# Side-chain changes in a minibinder against protocatechuate 3,4-dioxygenase subunit alpha

The target was the alpha subunit of protocatechuate 3,4-dioxygenase from Streptosporangiaceae: MLTPSQTVGPFFGHALPYEGGPDLVPEGHPGAITVTGRVLDGAGEPVPDAMLELWTGETGTRGVLRREGEGACGFGRCATAPDGTYRFRTAPPAGPYLALLVFARGLLCAVSTRVYLQDGPDPLLDSLEPGRRATLIAQRDGEVYRFDVRLQGEGETVFLEF

The starting design was a 91-residue minibinder: SQIRQLMREARQLSRRKRRIFEEFYELLKEAGDPAAENPNAVVAPKHIRKFLRYLAKDPRNRRQYRQVRKHFLATGLYLPLSTIFLLFATA

Backbone model:
């Protein structure tokens, strides 16, 4: 066994994915949106061993993860399904985007991106060529926002550098 | 408990990484940070900054430092302990 690229989420059972992690708000919450998509590798194939973390930013219960029966939380966690699909239910952010972290098989390190709920003026978006900018903008259908994460290759999602 | 499981995973790290993470966990316990009891709770930013300062002292921690700092900034200063562990462990 060689030293592998580490995807520790599947190996930590109870410590990482948790019940209700994808559901930042209860079903039926007024104004709730769904953020969904697939994590895809450089060949466009689904990545079934990925884990995503969604952060809404400045929402009301900032810094507190939701427990059953407690206040809302601005953080969600979702492992991908076998077909690479992920889904979050959340209140809309106050700002234009949600922060998204992705851990996946084949990545040496986690990557960070942003899910913009609509196109518009923004320092990051304005710094990018149109094709690159487009990878950060979710496709809206009613209360559902579709956002695919392409880890490499054609159409690779823009990932943040600091 | 979830925190016991996380610390069990931490024991699978290299000796250097394990010592570093266990010391951070003890700091959280002593400070009364809620993340010490719920690994999915956000760690107080001041404790994350202290962890980053510790990592920055030794070049062997450069990748760990960069990953934790990058995502700390990317989320607007909000990282659960479990996320910090994952970033630290995989870097």
């Amino acid at each position: 066994m060689l030293t592998p690229s580490q995807t520790v989420g599947p190996f930590f059972g109870h410590a990482l994915p948790y019940e209700g992690g994808p559901d930042l708000v209860p079903e039926g919450h007024p104004g709730a949106i769904t953020v969904t998509g697939r994590v895809l590798d450089g060949a466009g194939e689904p990545v079934p061993d990925a884990m995503l973390e969604l952060w809404t930013g400045e929402t009301g219960t900032r810094g507190v993860l939701r427990r059953e029966g407690e206040g809302a939380c601005g953080f969600g966690r979702c492992a991908t399904a076998p077909d690479g699909t992920y889904r979050f239910r959340t209140a809309p952010p106050a700002g234009p985007y949600l922060a998204l972290l992705v851990f996946a098989r084949g990545l040496l390190c986690a990557v960070s991106t942003r899910v913009y709920l609509q196109d518009g003026p923004d320092p990051l978006l304005d710094s990018l060529e149109p094709g690159r900018r487009a990878t950060l903008i979710a496709q809206r259908d009613g209360e559902v926002y579709r956002f695919d994460v392409r880890l490499q290759g054609e159409g690779e999602t823009v990932f943040l550098e600091f | 408990s979830q925190i016991r499981q996380l610390m069990r995973e931490a024991r699978q790290l290299s000796r250097r990484k394990r010592r570093i993470f266990e010391e951070f966990y003890e700091l959280l316990k002593e400070a009364g940070d809620p993340a010490a009891e719920n690994p999915n709770a956000v760690v107080a930013p001041k404790h994350i900054r202290k962890f980053l300062r510790y990592l920055a002292k030794d070049p062997r921690n450069r990748r760990q430092y960069r990953q934790v700092r990058k995502h700390f900034l990317a989320t607007g200063l909000y990282l659960p302990l479990s996320t910090i562990f994952l970033l630290f462990a995989t870097a």

The site combined hydrophobic target residues, including F12, L16, W55, L101, F103 and F162, with the charged E53 and R77. The binder engaged it mainly through helices 4 and 5 and the loop between them. Binder H71 lay against target L101 and A110 to S112, while binder N40, S82 and T83 formed hydrogen bonds to target R77.

All structures and outcomes here came from computational prediction, not from experiment. Each mutant was made from, and compared with, the best design so far.

## E9L + A31S

In helix 1 of the binder, E9 rested against target F12, whereas A31 in helix 2 had no lasting contact. With leucine and serine in their places, predicted affinity rose, and both changes were kept. L9 touched target A15, and S31 stayed out of the interface. Leucine plausibly suited this nonpolar patch better than a carboxylate, although neither change was tested alone.

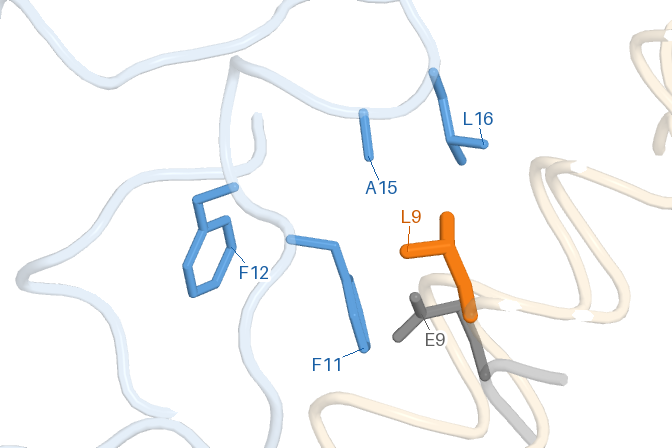
E9L beside target F11, F12, A15 and L16, with the old side chain in gray, the new one in orange and target residues in blue. Each close-up shows one of several predicted models, with close polar atoms joined by dashes; the description keeps to bonds found in a majority of the models.

## L13S

Binder L13, a loop residue without a persistent target contact, became serine. The mutant was inferior by the score and was set aside. S13 made no contact either, although binder Q2 gained a hydrogen bond to the backbone of target L16. The contacts did not explain the decline.

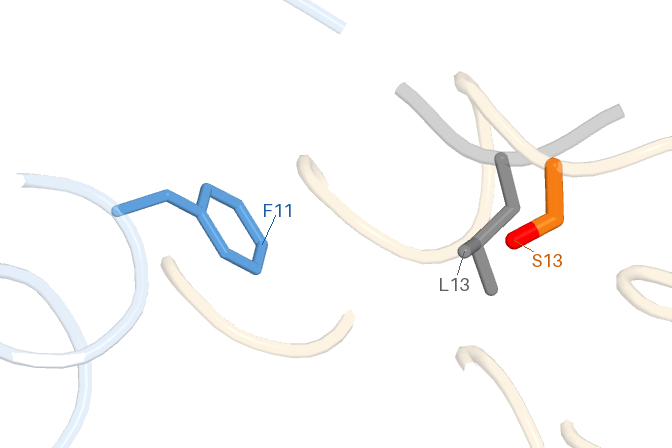
L13S, shown with target F11.

## I3M

Methionine replaced I3, which sat early in binder helix 1 and did not engage the target. Predicted affinity rose, and M3 was carried forward. It too lacked a stable contact, so the interface offered no direct reason for the gain.

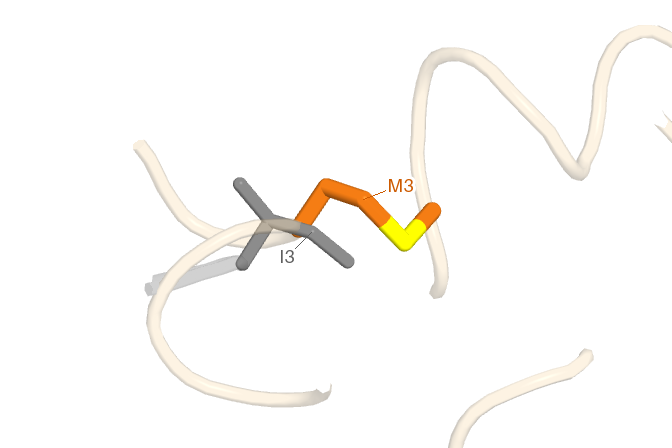
I3M, with no target residue near enough to be drawn.

## Y25F + L73Y + Y78A

Binder Y25 in helix 2 had no regular target partner, L73 in helix 4 lay against target F162, and the loop residue Y78 touched target W55 and R62. Together, the changes were expected to enhance affinity, and all three were retained.

F25 remained outside the interface, Y73 still met target F162, and A78 kept only target W55. Binder G76 gained a backbone hydrogen bond to target R62. Removing the ring at position 78 may have let the loop settle differently, but the benefit could not be assigned to any one change.

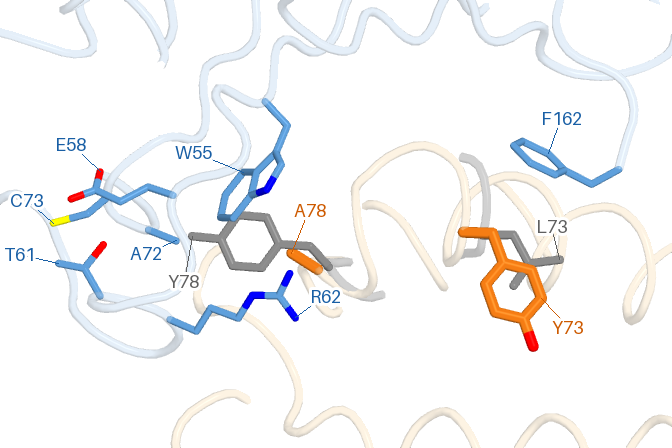
Y78A and L73Y, with target residues including W55, R62 and F162.

## A74V

Binder A74 in helix 4, whose small side chain met target F162, was enlarged to valine. Predicted affinity fell sharply, and alanine was kept. V74 still touched F162, but contacts shifted elsewhere: binder K70 and A78 gained hydrogen bonds, while N40 lost its backbone bond to target A72 and binder V42 left target W55. A branched side chain may have been too bulky here, nudging the whole binder out of position.

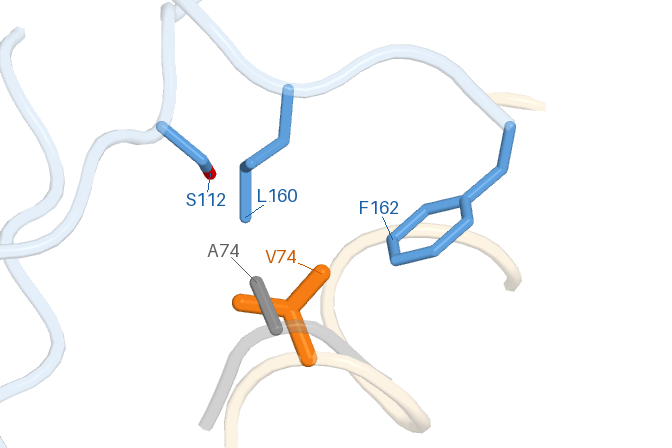
A74V near target S112, L160 and F162.

## L86I

In binder helix 5, L86 nestled among target F12, G13, L16 and F103. Its isomer isoleucine proved far inferior by the score and was rejected. I86 lost G13 but kept the other partners, and binder N38, N40 and Q67 also lost interactions. Because hydrophobicity hardly changed, shape was the likely cause: isoleucine branches closer to the backbone and is somewhat less suited to a helix.

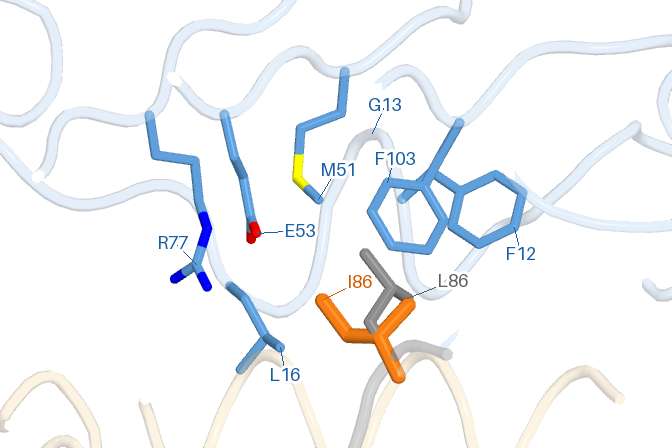
L86I among target residues including F12, G13, L16 and F103.

## N38H

The binder loop residue N38, in contact with target L65, became histidine. Predicted affinity was essentially unchanged, and the best design so far kept asparagine. H38 also leaned on L65, suggesting that either side chain could serve. The hydrogen bond from binder G76 to target R62 disappeared without an evident net cost.

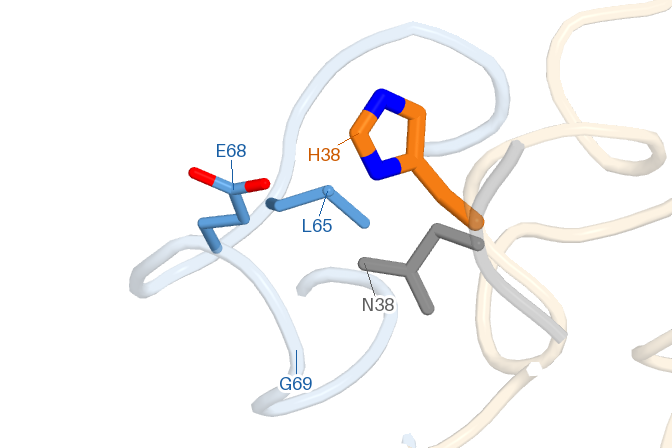
N38H beside target L65, E68 and G69.

## R63Y + T90W

Binder R63 in helix 4 only grazed target L108 and C109, as T90 in helix 5 did target F12 and L108. Making both aromatic was expected to reduce affinity, and the mutant was dropped.

Y63 nevertheless formed a hydrogen bond to the backbone of target L108. Binder W90 spread over target F103, L107, L108 and C109 and bonded to the backbones of L107 and L108. The added contacts did not account for the result; crowding or the loss of the arginine's charge may have outweighed them.

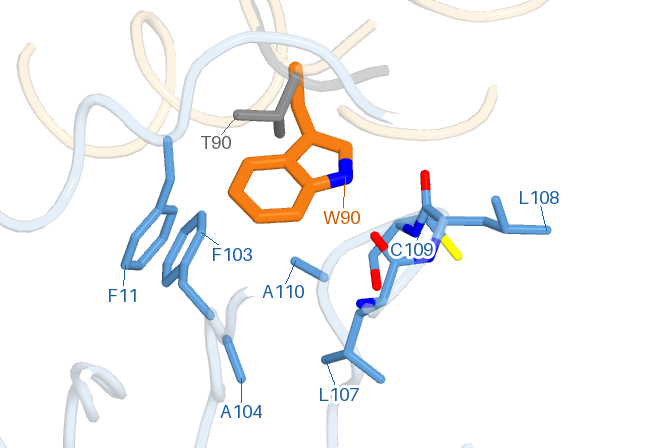
T90W with target residues including F103, L107, L108 and C109.

## L6F

Phenylalanine replaced L6 of binder helix 1, which made only glancing contact with target L16. Predicted affinity fell, so leucine stayed. F6 engaged L16 no more closely, and binder N40 and G76 lost backbone hydrogen bonds, although K70 gained a bond to target L160. The larger ring seemed to disturb the pose without finding a surface of its own.

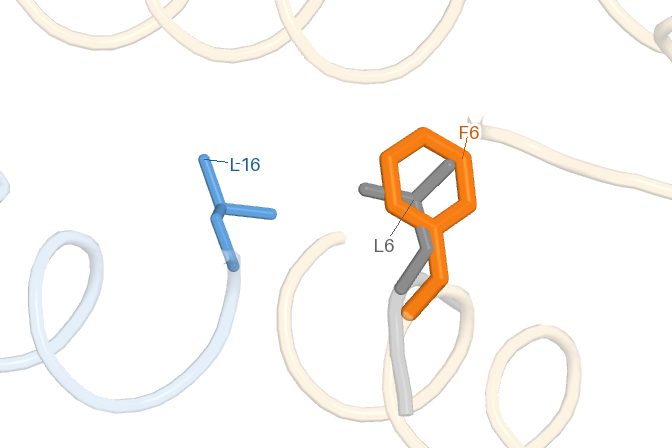
L6F next to target L16.

## L9H + L86H + L87I

Three binder leucines were changed together: L9 on target F12 and A15, L86 on target F12, G13, L16 and F103, and its helix 5 neighbor L87 on target F103. The mutant was expected to reduce affinity greatly and was discarded.

H9 lost target A15, H86 lost target G13, and I87 remained on target F103. Polar imidazole rings probably suited this hydrophobic surface poorly. That reading agreed with the earlier sensitivity of position 86, though the three effects could not be separated.

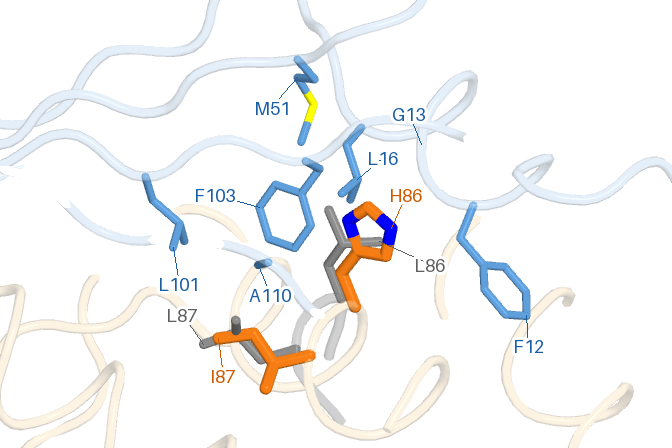
L86H and L87I, with target residues including F12, G13, L16 and F103.

## N40S

From its loop, binder N40 touched target Y18, formed a hydrogen bond to target R77 and paired backbone to backbone with target A72. Shortening it to serine caused a steep fall in predicted affinity, and asparagine was retained. S40 merely brushed target Y18, V64 and R77, while binder N38, Q67 and G76 lost interactions. Serine was probably too short to reproduce the amide's hydrogen bonding and hold the loop in place.

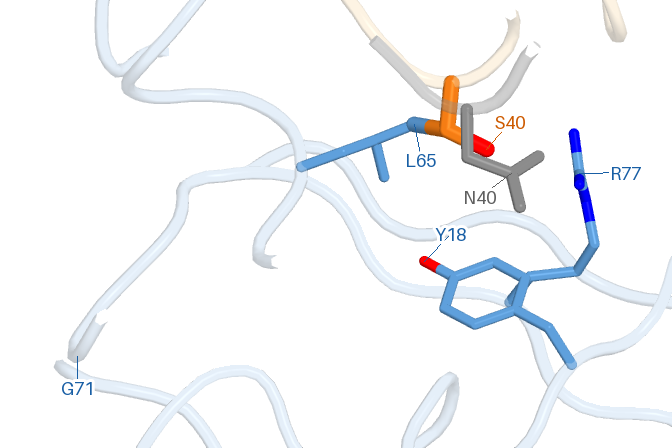
N40S with target Y18, L65, G71 and R77.

## Q67F + T75F + L87I

In binder helix 4, Q67 touched target C109 and bonded to the backbone of A110, while binder T75 met target W55 through packing and a backbone hydrogen bond. Binder L87 lay on target F103. The triple mutant was inferior by the score and was not kept.

F67 stayed on target C109 but lost the hydrogen bond, and I87 kept its partner. The new binder F75 retained target W55 and also reached target E53, F75, A99, L100 and L101. The lost bond, or a ring pressed against the charged E53, may have offset this packing, but no change was isolated.

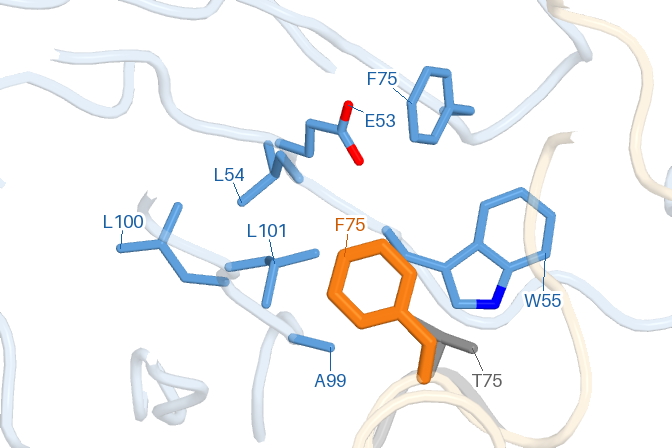
Binder change T75F among target residues including E53, W55, F75 and L101.

## G76W

G76, in the binder loop after helix 4, offered only a backbone hydrogen bond to target R62. With tryptophan there, the mutant was superior by the score and became the best design so far. W76 lay across target W55, T56, G57, Y97 and A99. Binder A78 traded its packing on target W55 for a backbone hydrogen bond, and binder V42 lost contact with W55. The indole probably covered enough surface beyond glycine's reach to repay the lost bond to R62.

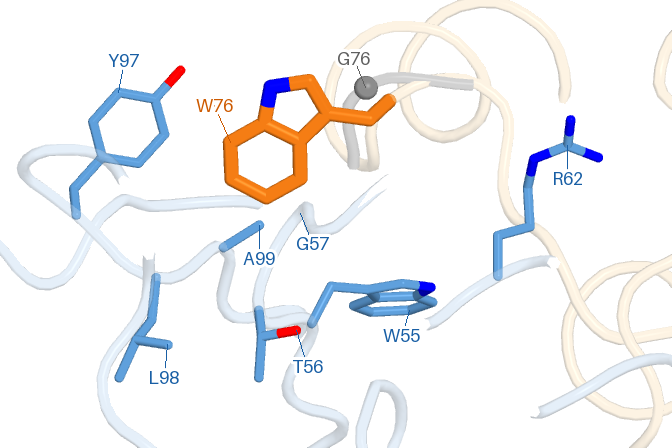
G76W with target residues including W55, T56, G57, Y97 and A99.

## L79W

In the same binder loop, L79 only skimmed target W55. When it became tryptophan, predicted affinity fell markedly, and the change was rejected. The mutant could not be placed reliably on the target, so its contacts were unknown. Leucine may have supported the loop's shape in a way the larger ring could not.

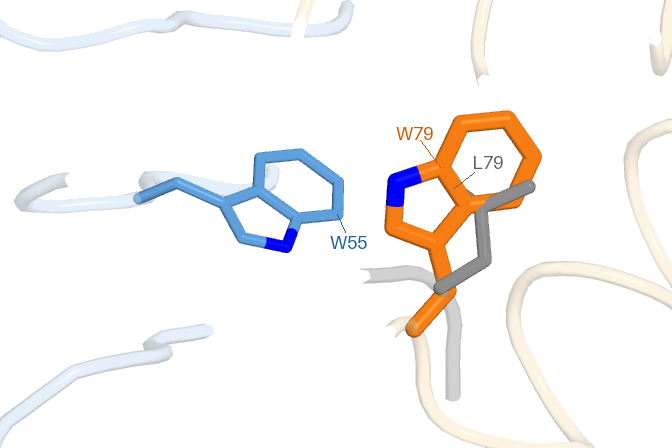
L79W near target W55, with the mutant overlaid on the earlier design's pose.

## Q2G + T83Y + A89L

Binder Q2 in helix 1 lightly touched target Y18. In binder helix 5, A89 had no consistent partner, whereas T83 formed hydrogen bonds to target E53 and R77 and lay against E53 and W55. The combined mutant was far inferior by the score and was abandoned. No trustworthy binding arrangement emerged. Tyrosine may have been too large for threonine's polar niche, although the other changes, including a helix-weakening glycine, could have contributed.

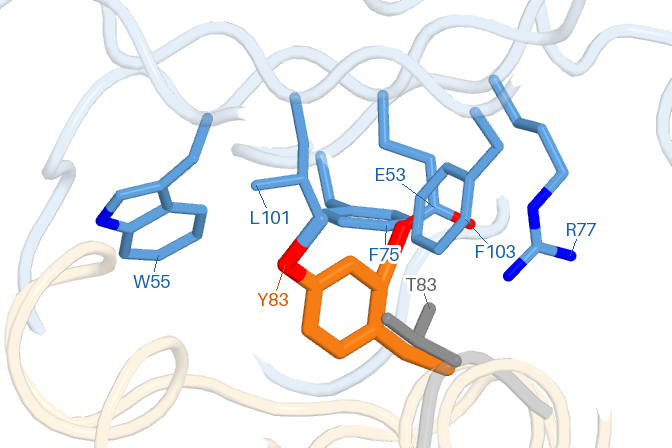
T83Y with target residues including E53, W55 and R77.

## The resulting design and the target's preferences

The best design overall carried I3M + E9L + Y25F + A31S + L73Y + G76W + Y78A: SQMRQLMRLARQLSRRKRRIFEEFFELLKESGDPAAENPNAVVAPKHIRKFLRYLAKDPRNRRQYRQVRKHFYATWLALPLSTIFLLFATA

It was far superior to the start by the score, and its interface was predicted with confidence.

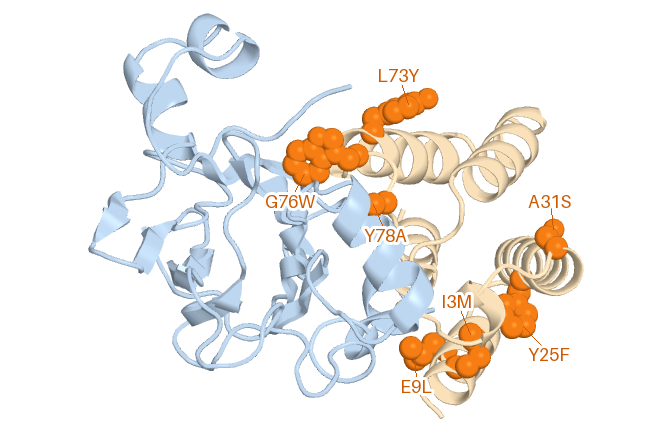
The whole final complex, with the target in pale blue, the binder in pale orange and side chains that differ from the start as orange spheres.

The predictions favored closely fitted polar groups alongside hydrophobic packing. Binder N40, S82 and T83 bonded to target R77, with T83 also reaching E53, and binder H71 bonded to target A110 and S112. Of these binder residues, only N40 was changed alone, and asparagine was strongly preferred to serine. For packing, the predictions favored leucine at binder position 86 against target F12, L16 and F103, and tryptophan at 76 over target W55, Y97 and A99. Leucine at 9, tyrosine at 73 and alanine at 78 had support only within combined changes.

The predictions argued against branching near the backbone at binder positions 74 and 86, larger aromatic residues at 6 and 79, and serine at 13. Less directly, they disfavored histidine on the hydrophobic patch and tyrosine at 83. Extra contacts alone were a poor guide, since mutants with large rings at 75 or 90 touched more of the target yet had lower predicted affinity.